Biochemist: The target is a response regulator transcription factor from Chitinophagaceae, possibly just one domain of it: MKKVMIIEDDEAILDALSIIFTRAGYETSGFINGNFLLEGEFDIPDLFVIDKLLLGVDGLDICKYLKGLPATQHLPIIILSATPYLQEQVKRAGADGYLEKPFSNNNLLQLAEDLLNGTNRPLH

The starting nanobody, numbered sequentially rather than by an antibody scheme, is: QVQLQESGGGLVQPGGSLRLSCAASGTTFRPIAMGWYRQAPGKERELVASILSSGTTKYAESVEGRFTISRDNVKNTLYLQMNSLKPEDTAMYYCRDQISKSWGQGTQVTVSS

Computed backbone of the complex, before any changes:
């Protein structure tokens, strides 16, 4: 069972995202902020879904942080944003996927599947 | 604006090899998540291989061990090395930028005896 960590400060949106992924067969964990990631102990997921605009934190900074950690740098990260046209910023942060709000449930799940599907090869 | 241009398709015999290229323009130097997809006549477009920003690669089960995705960040070019080709691999092949969701126009691969 694939694990998804969702970071979204709007509790209603977080709840909706959690339901979407849980119904698709993922194990989900949802958080209203990413501060715990700086403390160094958290269950490592298979996929991160991070809202760009978080209270007091830019989701792209969380993305850069995770891509700098040995334990998580190889994991896929999807950035969600209500602000359009952030593709270049999202690319510079090292994210692997990007969706502008509003998006369909199917588009989110297909992107997650595309980033997770198949067999991994070790980095050399 | 990201623009993608596939090339390298063609007609090959079963067991043969091809290398597809996807040139990207209008994007950053930084490695990005990219994918190769294919669409056979009358079928849905399907993911064949992907490469994450980290360089981690993933493959569809049907091509595992035969295809290799790679990229050259200096040339901003994505590759798909296809070995041991089978008639079932016949399709239009597309590259995709996973962030901007841009598609190329595709390159035809036909595997026929």
């Amino acid at each position: 069972m694939k694990k998804v960590m969702i970071i979204e400060d709007d509790e209603a949106i977080l709840d909706a995202l959690s339901i979407i992924f849980t119904r698709a067969g993922y194990e989900t964990s949802g958080f209203i902020n990413g501060n715990f990631l700086l403390e160094g102990e958290f269950d490592i997921p298979d996929l991160f879904v991070i809202d760009k605009l978080l209270l007091g934190v830019d989701g792209l900074d969380i993305c850069k942080y995770l891509k700098g950690l040995p334990a998580t740098q190889h994991l896929p990260i999807i950035i969600l944003s209500a602000t359009p046209y952030l593709q270049e910023q999202v690319k510079r942060a090292g994210a692997d996927g990007y969706l502008e709000k509003p998006f369909s449930n199917n588009n989110l799940l297909q992107l997650a599947e595309d980033l997770l599907n198949g067999t991994n090869r070790p980095l050399h | 604006q990201v623009q993608l241009q596939e090339s390298g398709g063609g007609l090959v015999q079963p067991g043969g090899s091809l290398r597809l290229s996807c040139a990207a323009s209008g994007t950053t130097f930084r490695p990005i998540a990219m994918g190769w997809y294919r669409q056979a006549p009358g079928k849905e477009r399907e993911l064949v291989a992907s490469i994450l920003s980290s360089g981690t690669t993933k493959y569809a089960e049907s091509v595992e061990g035969r295809f290799t995705i790679s990229r050259d960040n200096v040339k901003n070019t994505l590759y798909l090395q296809m070995n041991s080709l089978k008639p079932e691999d016949t399709a239009m092949y597309y590259c995709r930028d996973q962030i901007s969701k841009s598609w190329g126009q595709g390159t035809q691969v036909t595997v026929s005896s």

Which site are we discussing?

Structural biologist: The target surface formed by helical residues around K91 and D114, the strand from G97 to L99, and loops containing H74, D96 and T119. Every structure and effect here is computed, from a model's assessment of the predicted interface, and none is measured. The starting nanobody has no reliable placement on the target.

Biochemist: What does T56->S + I99->F do, in CDR2 and CDR3?

Structural biologist: It is expected to hurt. With or without the smaller hydroxyl side chain and the new ring, the placement is uncertain, so contacts offer no explanation.

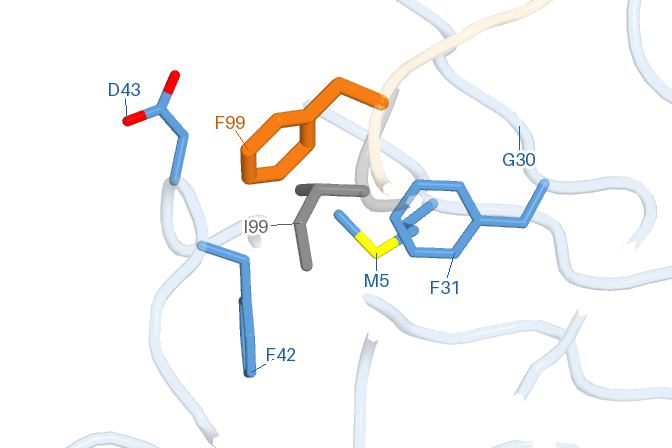
I99->F near target F31 and F42, with the old binder overlaid on the new pose; old side chains are gray, new ones orange and target residues blue. Throughout, dashed lines are the polar contacts of just the one model drawn; the text goes by what most predictions agree on, which may be fewer bonds.

Biochemist: And T27->Y + I32->D in CDR1, + Y59->N in CDR2?

Structural biologist: That should also hurt. The nanobody still has no settled position, and the three effects cannot be separated.

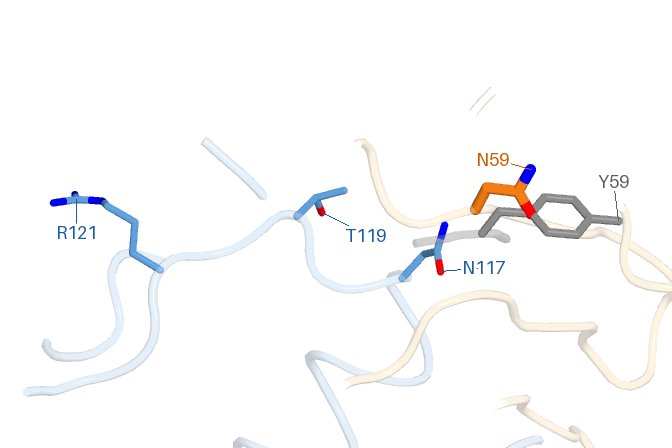
Y59->N with target N117, T119 and R121.

Biochemist: What about S54->N + Y59->F + D97->E, across CDR2 and CDR3?

Structural biologist: These fairly conservative mutations are expected to hurt, again with no trustworthy interface to interpret. We stay with the starting sequence.

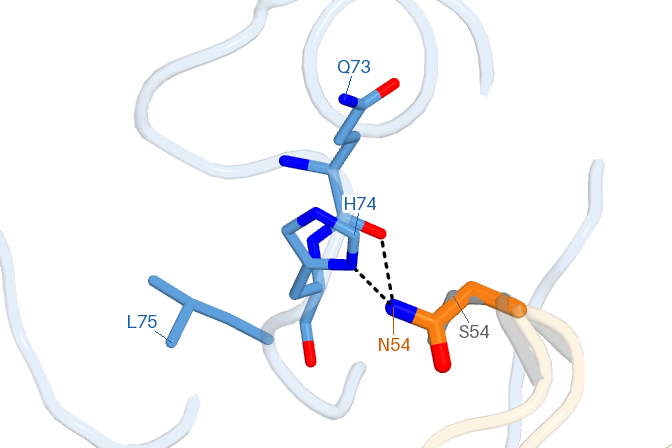
S54->N with target Q73, H74 and L75.

Biochemist: Suppose T27->Y comes alone.

Structural biologist: It is expected to help, and becomes the best design so far. The nanobody now docks convincingly. Its tyrosine only grazes target K91, though, which hardly explains the gain.

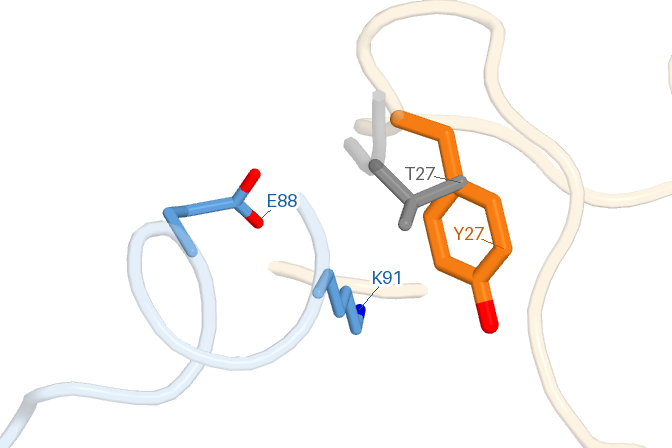
T27->Y with target E88 and K91.

Biochemist: From there, how does Y27->E + S53->K fare?

Structural biologist: It is expected to hurt badly, and the docking becomes unreliable. Besides losing the tyrosine, it replaces a CDR2 serine that hydrogen-bonds to target K67, D96 and the G94 backbone. Lysine may be too long for that spot, but either mutation could be responsible.

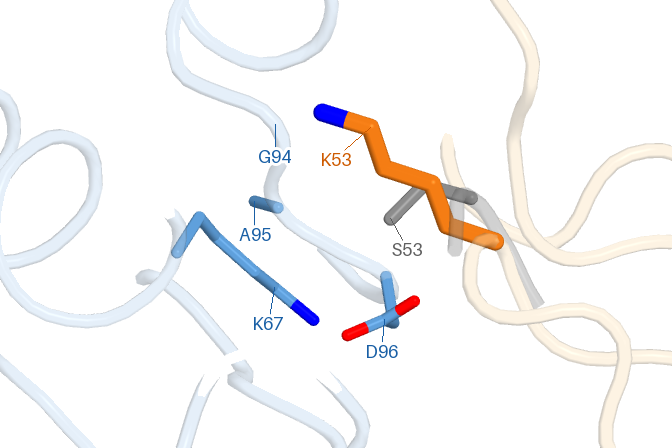
S53->K with target K67, G94, A95 and D96.

Biochemist: And I32->D + D97->N?

Structural biologist: This should hurt greatly, leaving no dependable pose. Both original residues meet target K91: binder I32 rests against it and binder D97 forms a salt bridge. The mutant removes a nonpolar contact and neutralizes the bridging partner, and a new aspartate at 32 apparently cannot compensate.

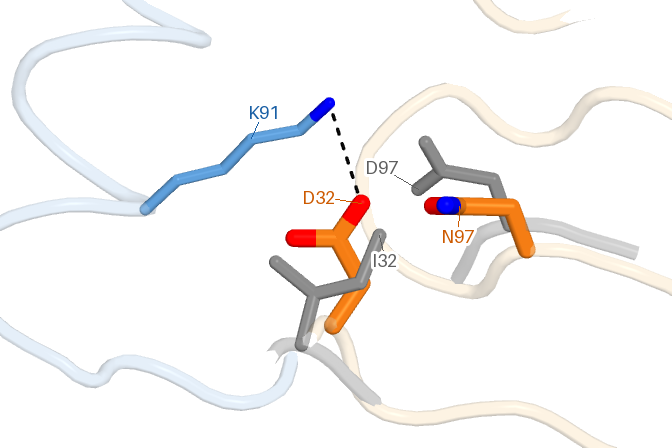
I32->D + D97->N with target K91.

Biochemist: What happens with P31->I in CDR1 + T56->S?

Structural biologist: Expect it to hurt a lot, with the pose lost. Binder P31 has no consistent target contact and T56 only brushes target H74 and L123, so contacts say little. Proline may hold the loop's shape, but that is a guess.

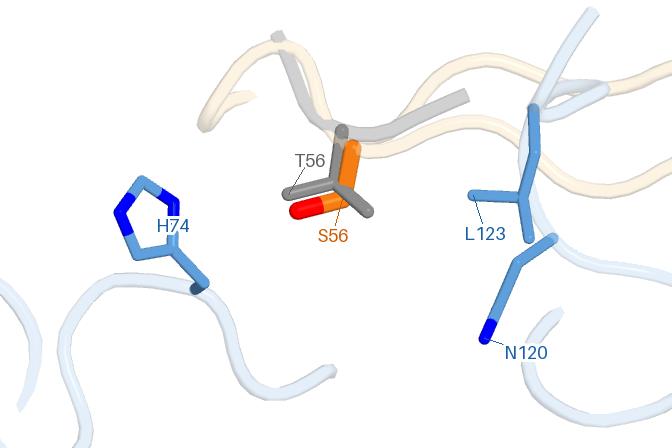
T56->S with target H74, N120 and L123.

Biochemist: What about D97->S by itself?

Structural biologist: It is expected to hurt severely, and the model can no longer place the nanobody. Serine is short and neutral, so it cannot replace the salt bridge to target K91. As a single mutation, this is good evidence that the aspartate matters.

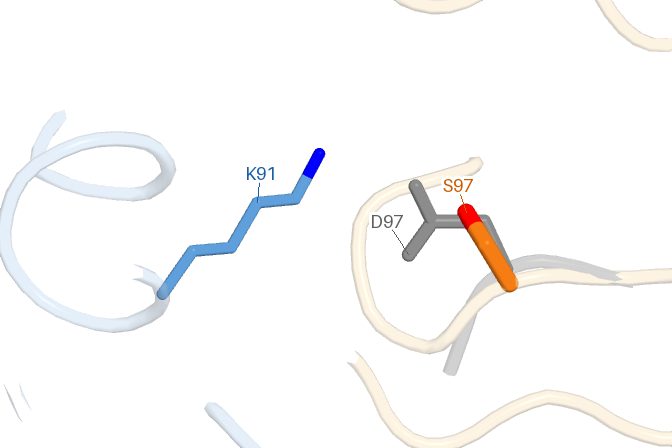
D97->S with target K91, the mutant overlaid on the earlier design's pose.

Biochemist: And two acids, R30->E in CDR1 + S54->D in CDR2?

Structural biologist: Together they are expected to hurt heavily. Binder R30 lies against target R92 despite their like charges, and S54 against target H74. Acids might seem to suit those neighbors, yet the docking falls apart, for reasons the contacts don't reveal.

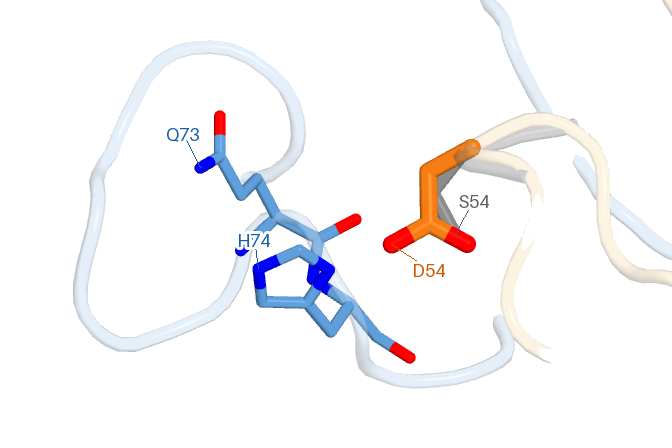
S54->D with target Q73 and H74.

Biochemist: How about Y27->T + I32->A?

Structural biologist: That is expected to help, and both are carried forward. The restored threonine hydrogen-bonds to target E88 and K91, which the tyrosine did not. Alanine still touches K91, although binder S100 loses its hydrogen bond to that lysine. This design outperforms the start while differing from it only by I32->A, so a small side chain seems to suit position 32.

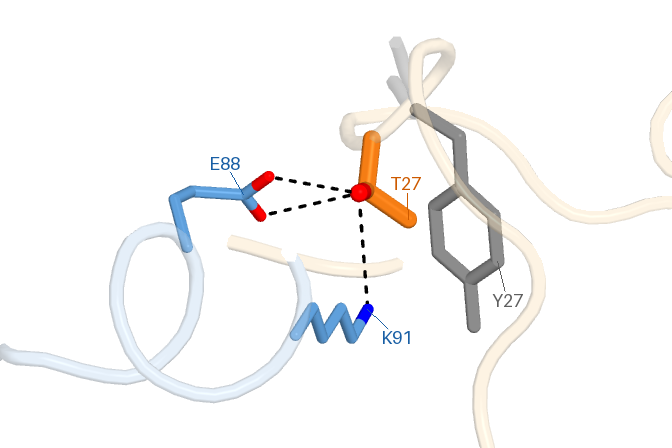
Y27->T with target E88 and K91.

Biochemist: What do L52->R + T56->H do in CDR2?

Structural biologist: They should hurt considerably, and no credible pose remains. Binder L52 sits against target P76 and D96, while T56 hydrogen-bonds to target H74. Arginine could in principle pair with D96, but the larger, polar replacement may spoil a close fit. The histidine could equally be at fault.

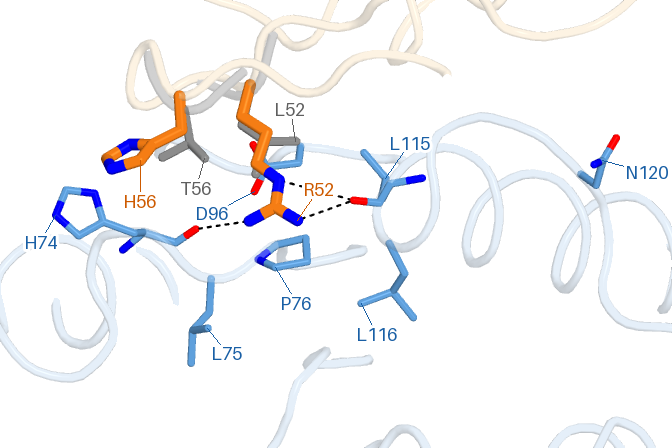
L52->R + T56->H with target H74, P76, D96 and N120.

Biochemist: And Y59->Q alone?

Structural biologist: It is expected to make little difference, so the tyrosine stays. Either residue lies against target R121 and forms a backbone-to-backbone hydrogen bond with target T119, which needs no particular side chain. Binder F67 and T68 lose hydrogen bonds to R121 at no evident cost.

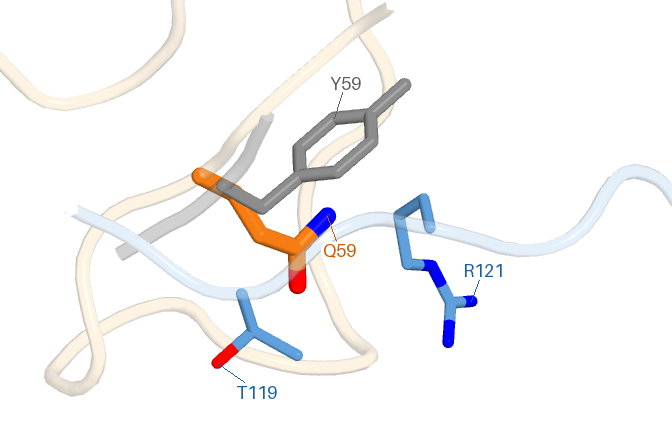
Y59->Q with target T119 and R121.

Biochemist: In CDR3, what about Q98->F + K101->N?

Structural biologist: The pair is expected to help, giving a new best design so far. Where glutamine made only glancing contacts, phenylalanine settles against target L111, D114 and L115, and two leucines are natural partners for a nonpolar ring. Asparagine keeps the lysine's hydrogen bond to the backbone of target Y98. Binder R96 gains a salt bridge to target D114 and binder I99 reaches target A95, while binder T27 loses its bond to target K91. The ring is a tempting explanation, but it isn't isolated.

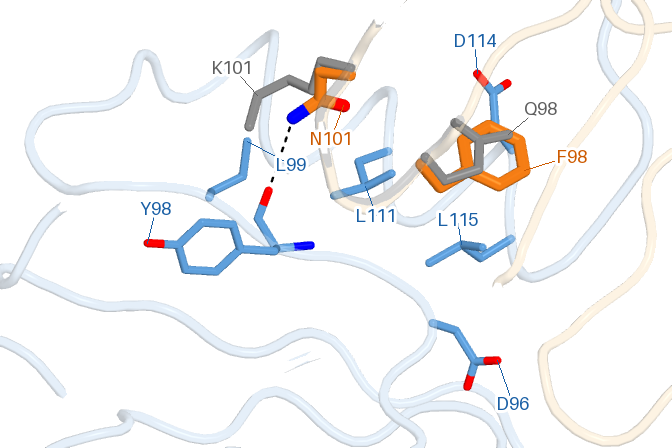
Q98->F + K101->N with target Y98, L111, D114 and L115.

Biochemist: Then A32->I + T56->S + N101->K?

Structural biologist: That is expected to hurt substantially. Binder position 32 still meets target K91 and position 56 still skims target H74. However, the returning lysine only brushes target Y98 and L99, without the asparagine's backbone hydrogen bond. Binder F98 also loses target L111, and binder T27 its bond to target E88. CDR3 seems less well seated, though no single mutation can be blamed.

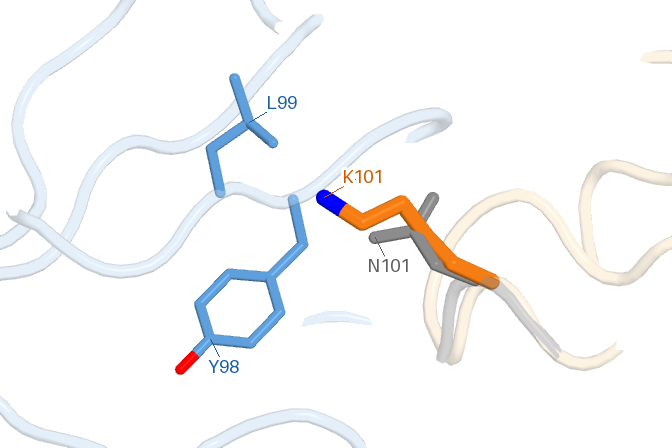
N101->K with target Y98 and L99.

Biochemist: And two glycines, S50->G in CDR2 + I99->G in CDR3?

Structural biologist: They should hurt a great deal, and the placement turns uncertain. Binder S50 hardly reaches target D114, but I99 nestles among target Q87, V90, K91 and the stretch from A95 to Y98. Emptying that space is the likelier cause, and glycines may also loosen the loops.

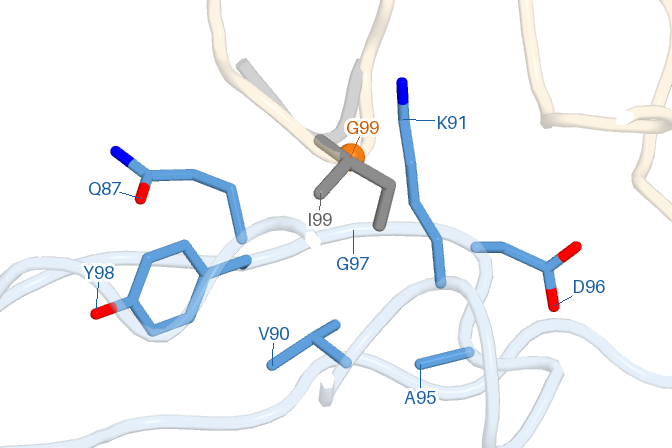
I99->G with target Q87, V90, K91 and A95 through Y98.

Biochemist: What of R30->K + T56->Y + I99->T?

Structural biologist: The combination is expected to hurt. Tyrosine gains contact with target H74 and a hydrogen bond to target N120, and binder T27 regains its bond to target K91. But lysine loses the arginine's packing against target K91 and R92 while keeping the like charge near R92, and binder K58 loses its bond to the target L115 backbone. The smaller, more polar threonine at 99 retains only target K91 and G97, again suggesting that this spot needs nonpolar bulk.

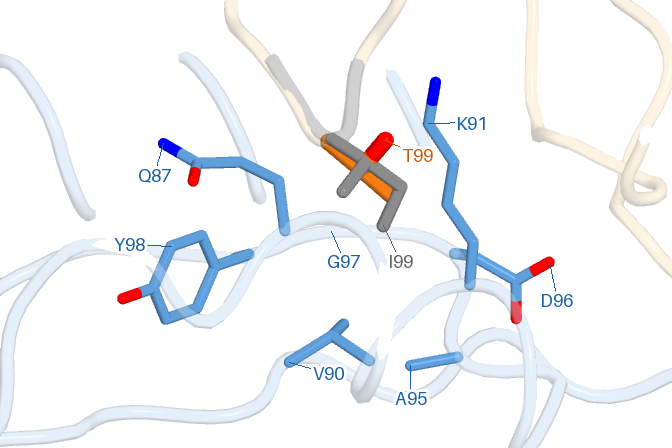
I99->T with target Q87, V90, K91 and A95 through Y98.

Biochemist: And S53->R on its own?

Structural biologist: It is expected to hurt sharply. Arginine touches target G94 and keeps the bond from its own backbone to target D96, but loses the serine's hydrogen bonds to K67, D96 and the G94 backbone. A new backbone bond between binder F98 and target Y98 doesn't make up for that. As the earlier lysine hinted, a small hydroxyl appears to fit better than a long cation.

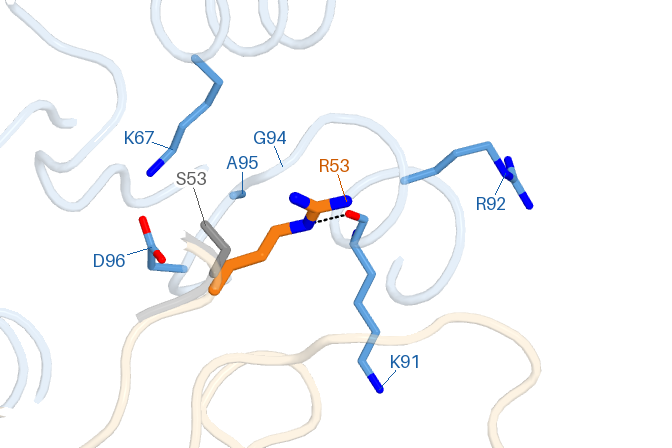
S53->R with target K67, G94, A95 and D96.

Biochemist: How does T28->S + S54->D + S100->T fare, with one mutation in each CDR?

Structural biologist: It is expected to help, and all three are kept. Position 28 gives up a faint contact with target E88. Aspartate now rests against target H74 and threonine against target Q87, where the serines only grazed them. Binder R30 gains a backbone hydrogen bond to target K91 and moves clear of target R92's charge, and binder S53 bonds to the target A95 backbone, although binder T27 loses its bond to E88. Credit cannot be divided, but S54->D, earlier part of an unfavorable pair, is acceptable in this setting.

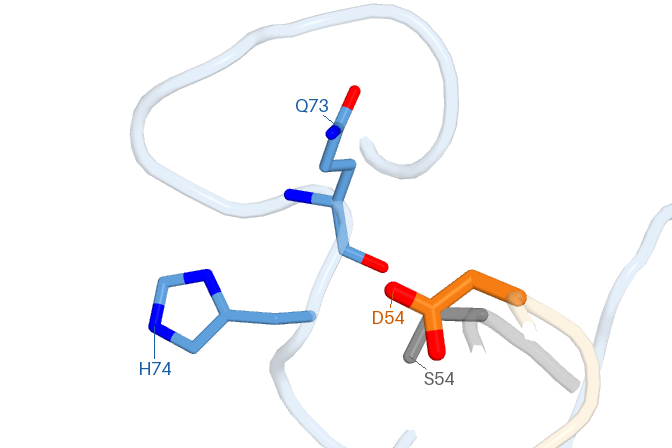
S54->D with target Q73 and H74.

Biochemist: And R30->E alone on that design?

Structural biologist: It is expected to hurt. Glutamate lies against target R92 without a salt bridge, and the position's backbone bond to target K91 disappears. Binder S28 gains a hydrogen bond to target E88, but binder L52 loses target P76 and binder S53 its bond to target A95. The nanobody may shift enough to disturb CDR2, so R30 stays.

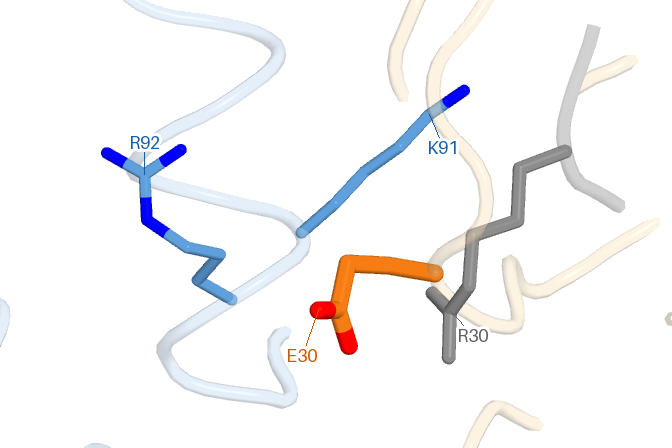
R30->E with target K91 and R92, the old binder overlaid on the new pose.

Biochemist: Which design is best overall?

Structural biologist: The one carrying T28->S + I32->A + S54->D + Q98->F + S100->T + K101->N: QVQLQESGGGLVQPGGSLRLSCAASGTSFRPAAMGWYRQAPGKERELVASILSDGTTKYAESVEGRFTISRDNVKNTLYLQMNSLKPEDTAMYYCRDFITNSWGQGTQVTVSS

It is predicted to be far better than the start, with a confidently modelled interface, though whether it really binds is unknown.

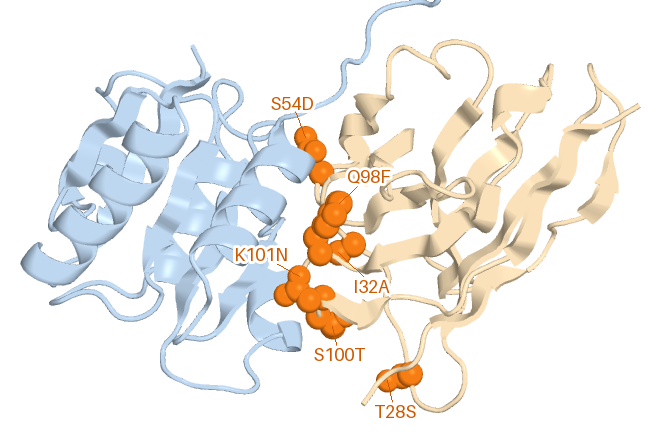
The final complex, target pale blue and binder pale orange, with side chains that differ from the start as orange spheres.

Biochemist: So what does this target want from a binder?

Structural biologist: The predictions favor a closely fitted CDR3: an aspartate at binder 97 to pair with target K91, a nonpolar isoleucine at 99 between target V90 and Y98, and a small serine at CDR2 position 53 to hydrogen-bond around target D96. The single mutations at 53 and 97 give the clearest evidence. Alanine is favored at binder 32, beside target K91.

With less certainty, since they come from combined mutations, the predictions favor phenylalanine at 98 against target L111 and L115, asparagine at 101 for the target Y98 backbone, and leucine at 52 against target P76. Binder R96 and framework Y37 engage target D114, though neither is varied, and binder 59 tolerates glutamine.

They disfavor neutralizing binder 97, shrinking 99, putting a long cation at 53 or reversing the charge at 30. An opposite charge nearby on the target is not enough to justify a mutation that costs existing hydrogen bonds and packing.